Interviewer: What surface does this nanobody cover on its target, a bacterial BrnT family toxin?

Designer: In the model, it lies across a helix, the loop that follows it and parts of the neighbouring strands, a surface that mixes charged and hydrophobic side chains. All the structures and binding effects here are computed, and only experiments could confirm them.

Interviewer: The target sequence is: MIYEWDKAKRLKNIAKHELDFVDADLVFESLEKVTVEVTRAIDKEIRYADFAKVKGKILKFVYTMRKKRIRCISFRIASQNERKCYEKAKNS

The starting nanobody is: QLQLVESGGGLVQAGGSLRLSCTASGSTYGAGWFRQGPGKEREFVAVIIGSGGSTYYVDSVKGRFTISRDNAKNTLYLQMNSLKSEDTAVYYCAARTLGDVRAVYWGKGTRVTVSS

Backbone model:
């Protein structure tokens, strides 16, 4: 399995969110994650958002899948509303 | 559909050791162990993340349990040392496959009983 990203996007994500794509495997491979499709109308590929609890915080990882490659798009702490949705989905 | 079969459970005295195995019918990428004690909710025990082989544990088992895997055999292991009565539980193997990024597959469990 290969995680890939644009180098400038990785650095921008670190600067904005203080999270690095190199740690996205903590969410993607989580056995307790919630996955939703977040594809936009202009997107050429299906986008997914994974939500998982890591060290007491709910993190959101957005990516596309290309066979065995995971293209990282964004990685941040989930918003308060997104955290509430995660908790509701886990209780269903 | 991925199938997971656990083995290696049994009765052991406190302070003893057991090794659990979980054989998968195909390749996995996130794989781990959960357990459910009598009258308790299922809890996370350990996970191994495939790309780097990184391992993570619940605090109560750190230093006593070791998760590992043999990808050639599609087998996940849990080496359990210095067992305590509170480790008594049904242990479940769980894993993800690239065929369905949303699904977690579960084994039927193997029972571990730690006697004092």
């Amino acid at each position: 399995m290969i995680y890939e990203w644009d180098k400038a996007k990785r650095l921008k994500n670190i600067a904005k969110h203080e999270l690095d794509f190199v740690d996205a495997d903590l969410v993607f491979e989580s056995l307790e994650k919630v996955t939703v499709e977040v594809t936009r109308a202009i997107d050429k590929e299906i986008r997914y958002a994974d939500f998982a609890k890591v060290k007491g915080k709910i993190l959101k990882f957005v990516y596309t899948m290309r066979k065995k490659r995971i293209r990282c798009i964004s990685f941040r702490i989930a918003s308060q509303n997104e955290r509430k949705c995660y908790e509701k989905a886990k209780n269903s | 559909q991925l199938q997971l079969v656990e083995s290696g459970g049994g009765l052991v005295q406190a302070g003893g050791s057991l090794r659990l195995s979980c054989t998968a019918s195909g390749s996995t990428y996130g794989a781990g162990w959960f357990r459910q004690g009598p009258g308790k909710e299922r809890e996370f025990v350990a996970v191994i993340i495939g790309s780097g082989g990184s391992t993570y544990y619940v605090d109560s088992v750190k230093g006593r349990f070791t998760i590992s895997r043999d990808n050639a055999k599609n087998t996940l292991y849990l080496q359990m040392n210095s067992l305590k009565s509170e480790d008594t539980a049904v242990y479940y193997c769980a894993a993800r496959t690239l065929g369905d990024v949303r699904a977690v597959y579960w084994g039927k469990g193997t029972r571990v009983t730690v006697s004092s």

Numbering runs sequentially along each chain, with no antibody scheme, and each mutant is compared with the baseline, the best design so far. Would Leu98Ile tighten or loosen the grip on the target?

Designer: Neither, the prediction suggests, so Leu98 stays. Both side chains rest against the target's Met1 and Lys68, and the mutant adds a backbone hydrogen bond from binder Val101 to target Lys33. The two isomers probably offer a similar hydrophobic surface here.

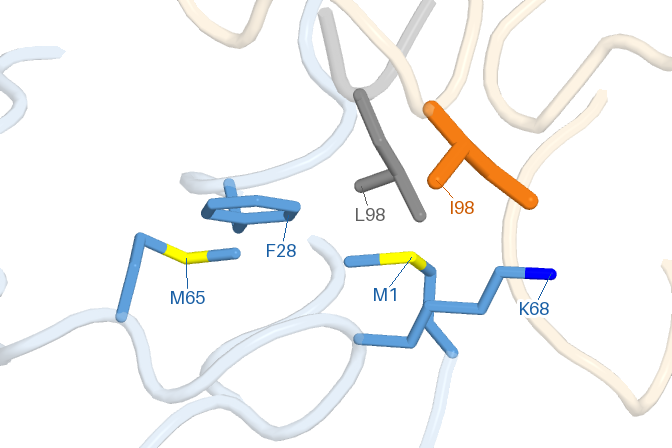
Leu98Ile is shown with the old side chain in gray, the new one in orange and target residues Met1, Phe28, Met65 and Lys68 in blue. The close-ups each come from a single predicted structure, whose polar contacts are dashed; the discussion ignores those that don't recur across predictions.

Interviewer: Where does the Tyr29Arg mutant land relative to the baseline?

Designer: Below it in predicted binding, so tyrosine is kept. The binder's Tyr29 lies against Met1, Phe28 and Glu29 of the target, whereas the arginine mutant cannot be placed reliably. A positive charge might seem a good match for Glu29, but hydrophobic contact around Phe28 may matter more.

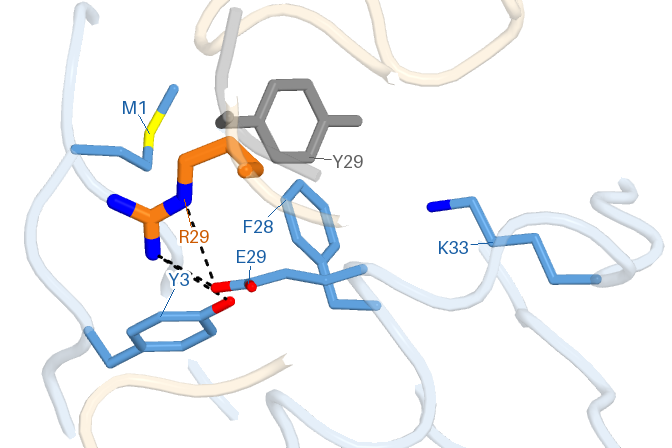
Tyr29Arg is shown with target residues Met1, Tyr3, Phe28, Glu29 and Lys33.

Interviewer: Describe how the Ile49Thr mutant binds compared with the baseline.

Designer: It is predicted to bind more tightly and becomes the baseline. Threonine touches the same target residues as isoleucine: Asp25, Leu26 and Glu29. Nearby, binder Ser54 gains a hydrogen bond to Asp25 and contact with Leu26, while binder Tyr56 shifts from Leu26 to the target's Val54. Binder Val101 loses its packing against target Met65. The benefit may come from how the neighbours settle.

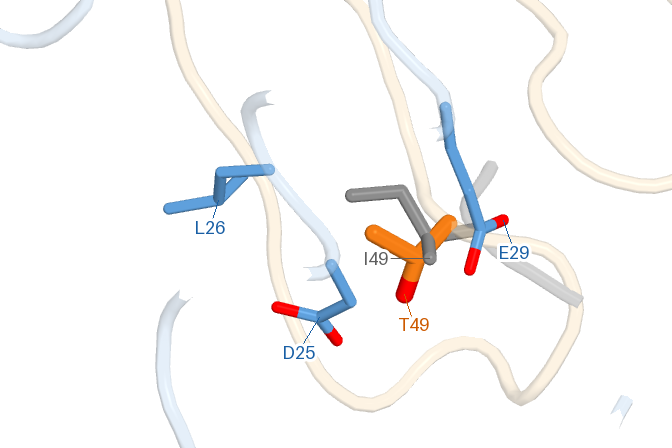
Ile49Thr is shown beside target residues Asp25, Leu26 and Glu29.

Interviewer: Can Gly32Ile be regarded as beneficial for engaging the target?

Designer: No, it is computed to be severely detrimental and is dropped. The binder's Gly32 only grazes target Leu31, and with isoleucine there is no dependable bound arrangement. Glycine has no side chain, so a branched replacement plausibly crowds the space that Leu31 occupies.

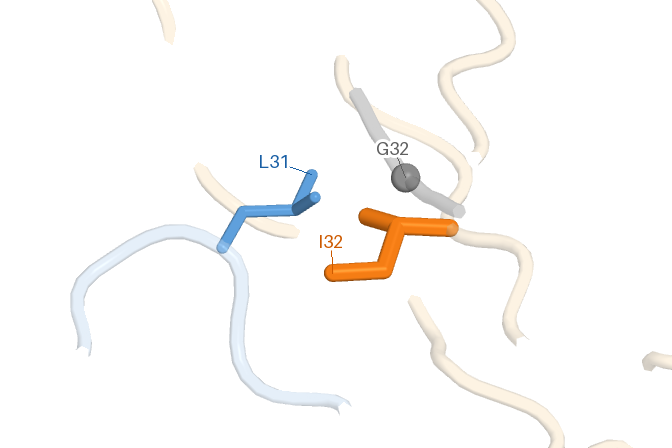
Gly32Ile is shown next to the target's Leu31.

Interviewer: Does Thr49Leu weaken the interaction?

Designer: No, the predicted interaction is essentially unaffected, and Thr49 remains. Leucine keeps the contacts with target Asp25, Leu26 and Glu29. Binder Ser54 loses its contacts and binder Tyr56 returns from target Val54 to Leu26, but binder Ser51 gains packing against target Tyr3 and a backbone hydrogen bond to Glu29. These shifts may cancel, and position 49 apparently does not require a hydroxyl.

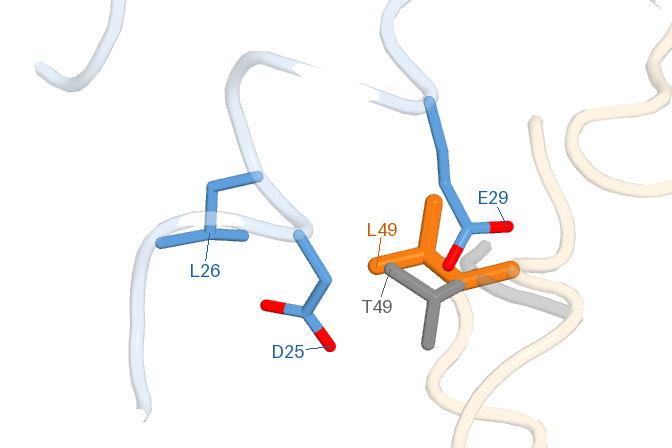
Thr49Leu is shown with target residues Asp25, Leu26 and Glu29.

Interviewer: Is Arg102Leu a gain-of-affinity change?

Designer: No, it reduces predicted affinity, so arginine stays. In this baseline the binder's Arg102 leans on target Tyr48, while leucine finds no lasting partner. Binder Leu98 also loses hold of target Met1 and Lys68, suggesting that arginine's long reach helps seat the whole binder loop.

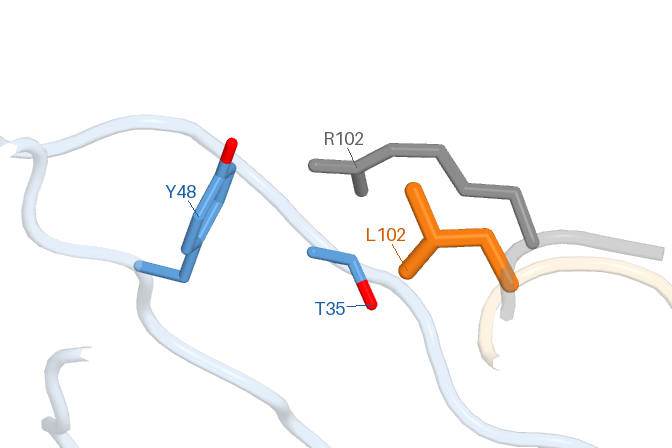
Arg102Leu is shown near the target's Thr35 and Tyr48.

Interviewer: Would Ser54Tyr tighten or loosen the grip?

Designer: Likely neither, by the prediction, and serine is retained. Tyrosine gives up the hydrogen bond to target Asp25 but still touches Leu26. Binder Thr49 and Tyr56 lose some packing, while binder Arg96 gains contact with target Ser30, and binder Leu98 and Val101 reach target Phe28. It looks like an even trade.

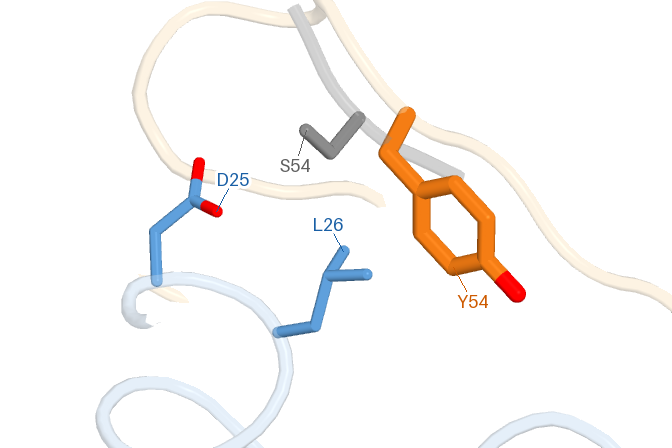
Ser54Tyr is shown beside the target's Asp25 and Leu26.

Interviewer: Where does Arg96Phe land relative to the baseline?

Designer: Far below it in the predictions, so Arg96 stays. This binder arginine hydrogen-bonds to the backbone of target Ser30 and lies along Leu31 and Lys33. Phenylalanine would remove a positive charge close to that lysine, but its ring cannot donate the hydrogen bond, and the mutant has no convincing placement. The bond and fit probably outweigh any repulsion.

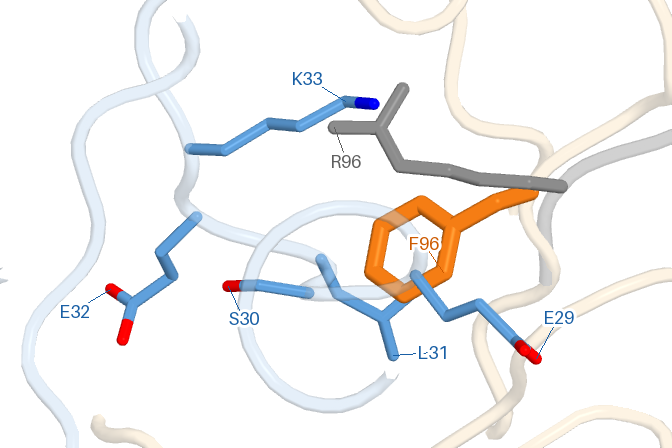
Arg96Phe is laid onto the earlier design's pose, with target residues Glu29, Ser30, Leu31, Glu32 and Lys33.

Interviewer: How does the Ala95Tyr mutant bind compared with the baseline?

Designer: Much more weakly, as modelled, and it is set aside. The binder's Ala95 makes only glancing contact with target Leu31, and tyrosine leaves the complex uncertain. As at binder position 32, a small residue near Leu31 may have no room to grow, whether because of the target or the nanobody's own fold.

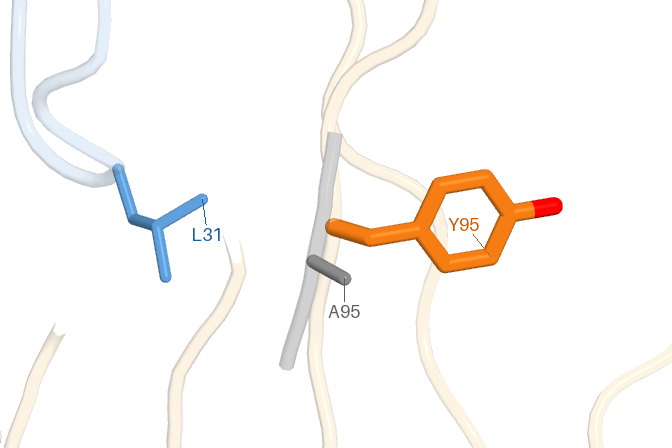
Ala95Tyr is shown with the target's Leu31.

Interviewer: Can Ser54Leu be counted as beneficial?

Designer: No, it is predicted to be highly detrimental, so serine stays. Serine's hydrogen bond to target Asp25 and contact with Leu26 give way to a complex that cannot be modelled with confidence. Tyrosine also lacks that bond and is larger, yet is tolerated, so neither the lost bond nor size alone explains this.

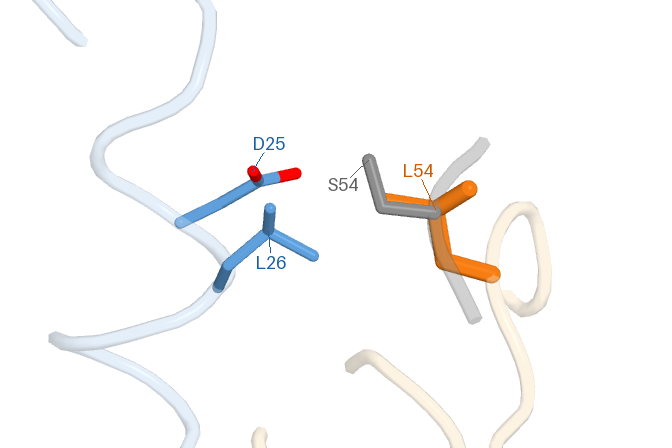
Ser54Leu is shown near target residues Asp25 and Leu26.

Interviewer: Does Val101Ile weaken the interaction?

Designer: No, the computed interaction tightens, and this mutant becomes the baseline. Valine only brushes target Met65, whereas isoleucine sits against both Met65 and Tyr48. Its extra carbon seems to bridge the gap to this hydrophobic patch on the strands. Elsewhere, binder Thr49 loses contact with target Leu26.

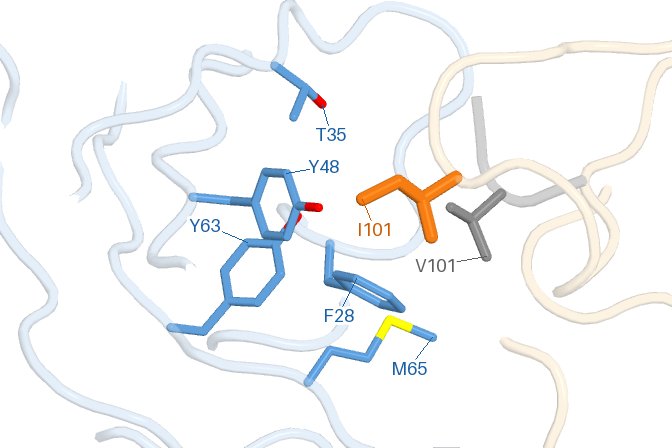
Val101Ile is shown among target residues Phe28, Thr35, Tyr48, Tyr63 and Met65.

Interviewer: Is Tyr29Leu a gain-of-affinity change?

Designer: Yes, predicted affinity improves, and Leu29 is carried forward. It keeps the contacts with target Phe28 and Glu29 and exchanges Met1 for Ile2. Binder Arg96 gains packing against target Glu29 and Ser30, and binder Tyr56 against target Leu26, although binder Thr49 and Ser54 lose some. A compact hydrophobic side chain seems to suit this spot better than tyrosine's ring or arginine's charge.

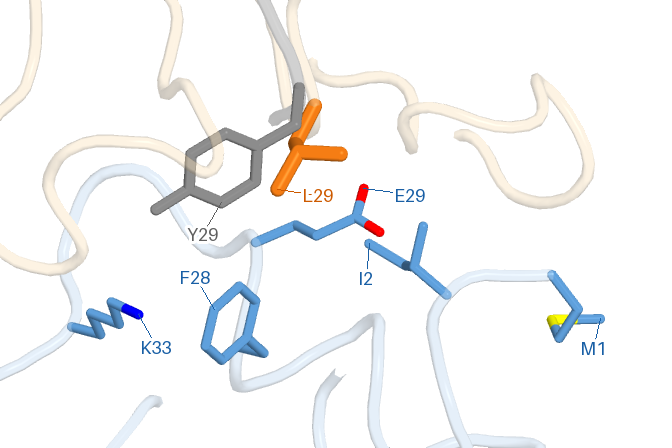
Tyr29Leu is shown with target residues Met1, Ile2, Phe28, Glu29 and Lys33.

Interviewer: Would Leu98Val tighten or loosen the grip?

Designer: Loosen it, according to the model, so leucine stays. In the current baseline, binder Leu98 nestles among the target's Ile2, Phe28, Met65, Lys68 and Ile70. Valine reaches only Met1 and Lys68. Since isoleucine is tolerated in the starting design, valine may simply be too small, though the surroundings differ between those comparisons.

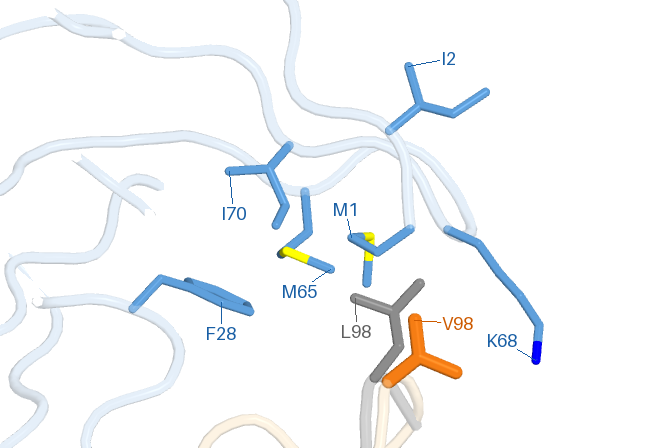
Leu98Val is shown among target residues Met1, Ile2, Phe28, Met65, Lys68 and Ile70.

Interviewer: Where does Gly50Lys land relative to the baseline?

Designer: Below it in computed binding, so glycine is kept. The backbone hydrogen bond to target Glu29 survives, and binder Thr49 and Ser54 even gain contact with target Asp25 and Leu26, respectively. Lysine forms no salt bridge with the acidic residues nearby, but the contacts do not explain the decline.

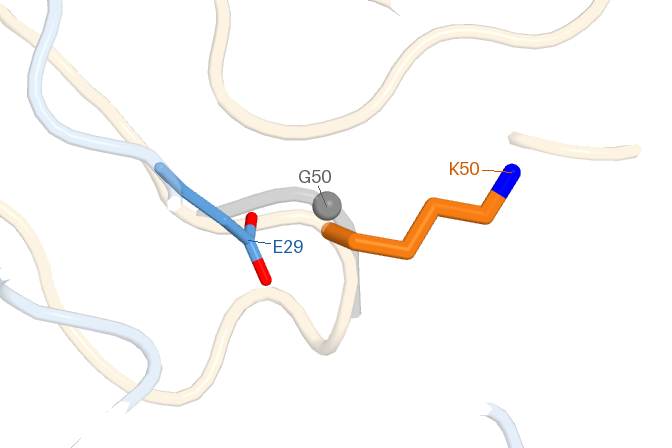
Gly50Lys is shown beside the target's Glu29.

Interviewer: Describe how the Ser51Asn mutant binds compared with the baseline.

Designer: It is expected to bind about as well, and Ser51 remains. Either small polar residue merely skims target Asp25, which may be why the swap matters little. Binder Val104 loses contact with target Leu31 at no evident cost.

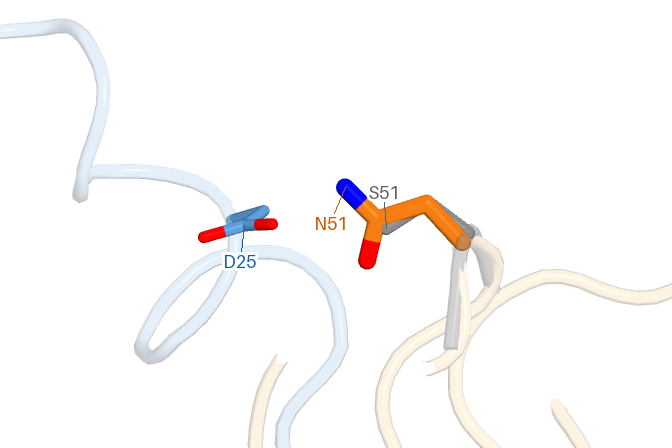
Ser51Asn is shown near the target's Asp25.

Interviewer: Can Tyr56Leu be regarded as beneficial for engaging the target?

Designer: Yes, it is predicted to be beneficial and is kept. Leucine touches target Leu26 and Lys55, as tyrosine does, while binder Thr49 regains contact with target Asp25 and binder Ser54 with Leu26. The smaller side chain may fit the helix more comfortably. Those same neighbouring contacts appear with Gly50Lys, however, so they cannot be the whole explanation.

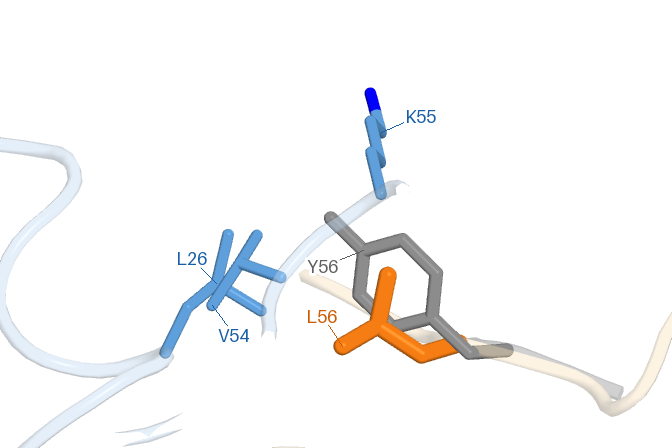
Tyr56Leu is shown with target residues Leu26, Val54 and Lys55.

Interviewer: Which design comes out best overall?

Designer: The one carrying Tyr29Leu/Ile49Thr/Tyr56Leu/Val101Ile. Its predicted binding is far better than that of the start, and its interface is modelled with confidence.

Its sequence is: QLQLVESGGGLVQAGGSLRLSCTASGSTLGAGWFRQGPGKEREFVAVITGSGGSTLYVDSVKGRFTISRDNAKNTLYLQMNSLKSEDTAVYYCAARTLGDIRAVYWGKGTRVTVSS

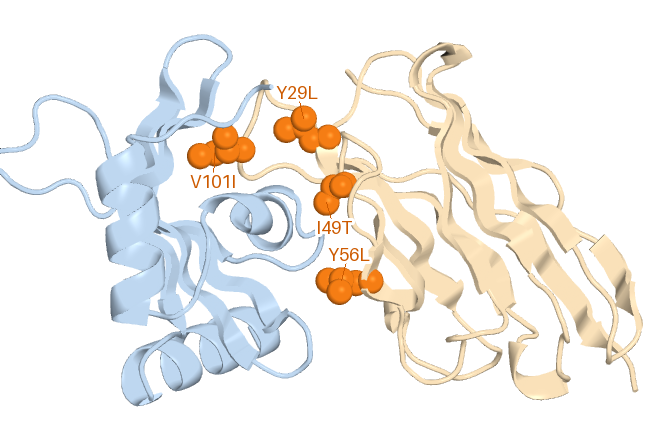
The whole final complex is shown with the target in pale blue, the binder in pale orange and the side chains that differ from the start as orange spheres.

Interviewer: What does this target want from a binder?

Designer: The predictions favor medium-sized aliphatic side chains on its hydrophobic patches. The binder's Leu29, Leu98 and Ile101 gather around target Phe28, with Ile101 extending to Tyr48 and Met65, while binder Leu56 covers target Leu26 and Lys55. Binder Phe34 and Val47 meet target Leu31, though no mutant tests them.

They also favor keeping the polar anchors. Binder Arg96 hydrogen-bonds to the backbone of target Ser30, the backbones of binder Gly30 and Gly50 bond to target Glu29, and that of Ile101 bonds to target Lys33. Arginine is preferred to leucine at binder position 102, where it ends up against target Thr35. At binder position 49, threonine beats isoleucine and leucine does about as well as threonine, while position 54 accepts serine or tyrosine.

On the binder, the predictions argue against arginine at 29, lysine at 50 and valine at 98. They weigh most heavily against phenylalanine at 96, leucine at 54, and bulky replacements for Gly32 and Ala95 beside the target's Leu31.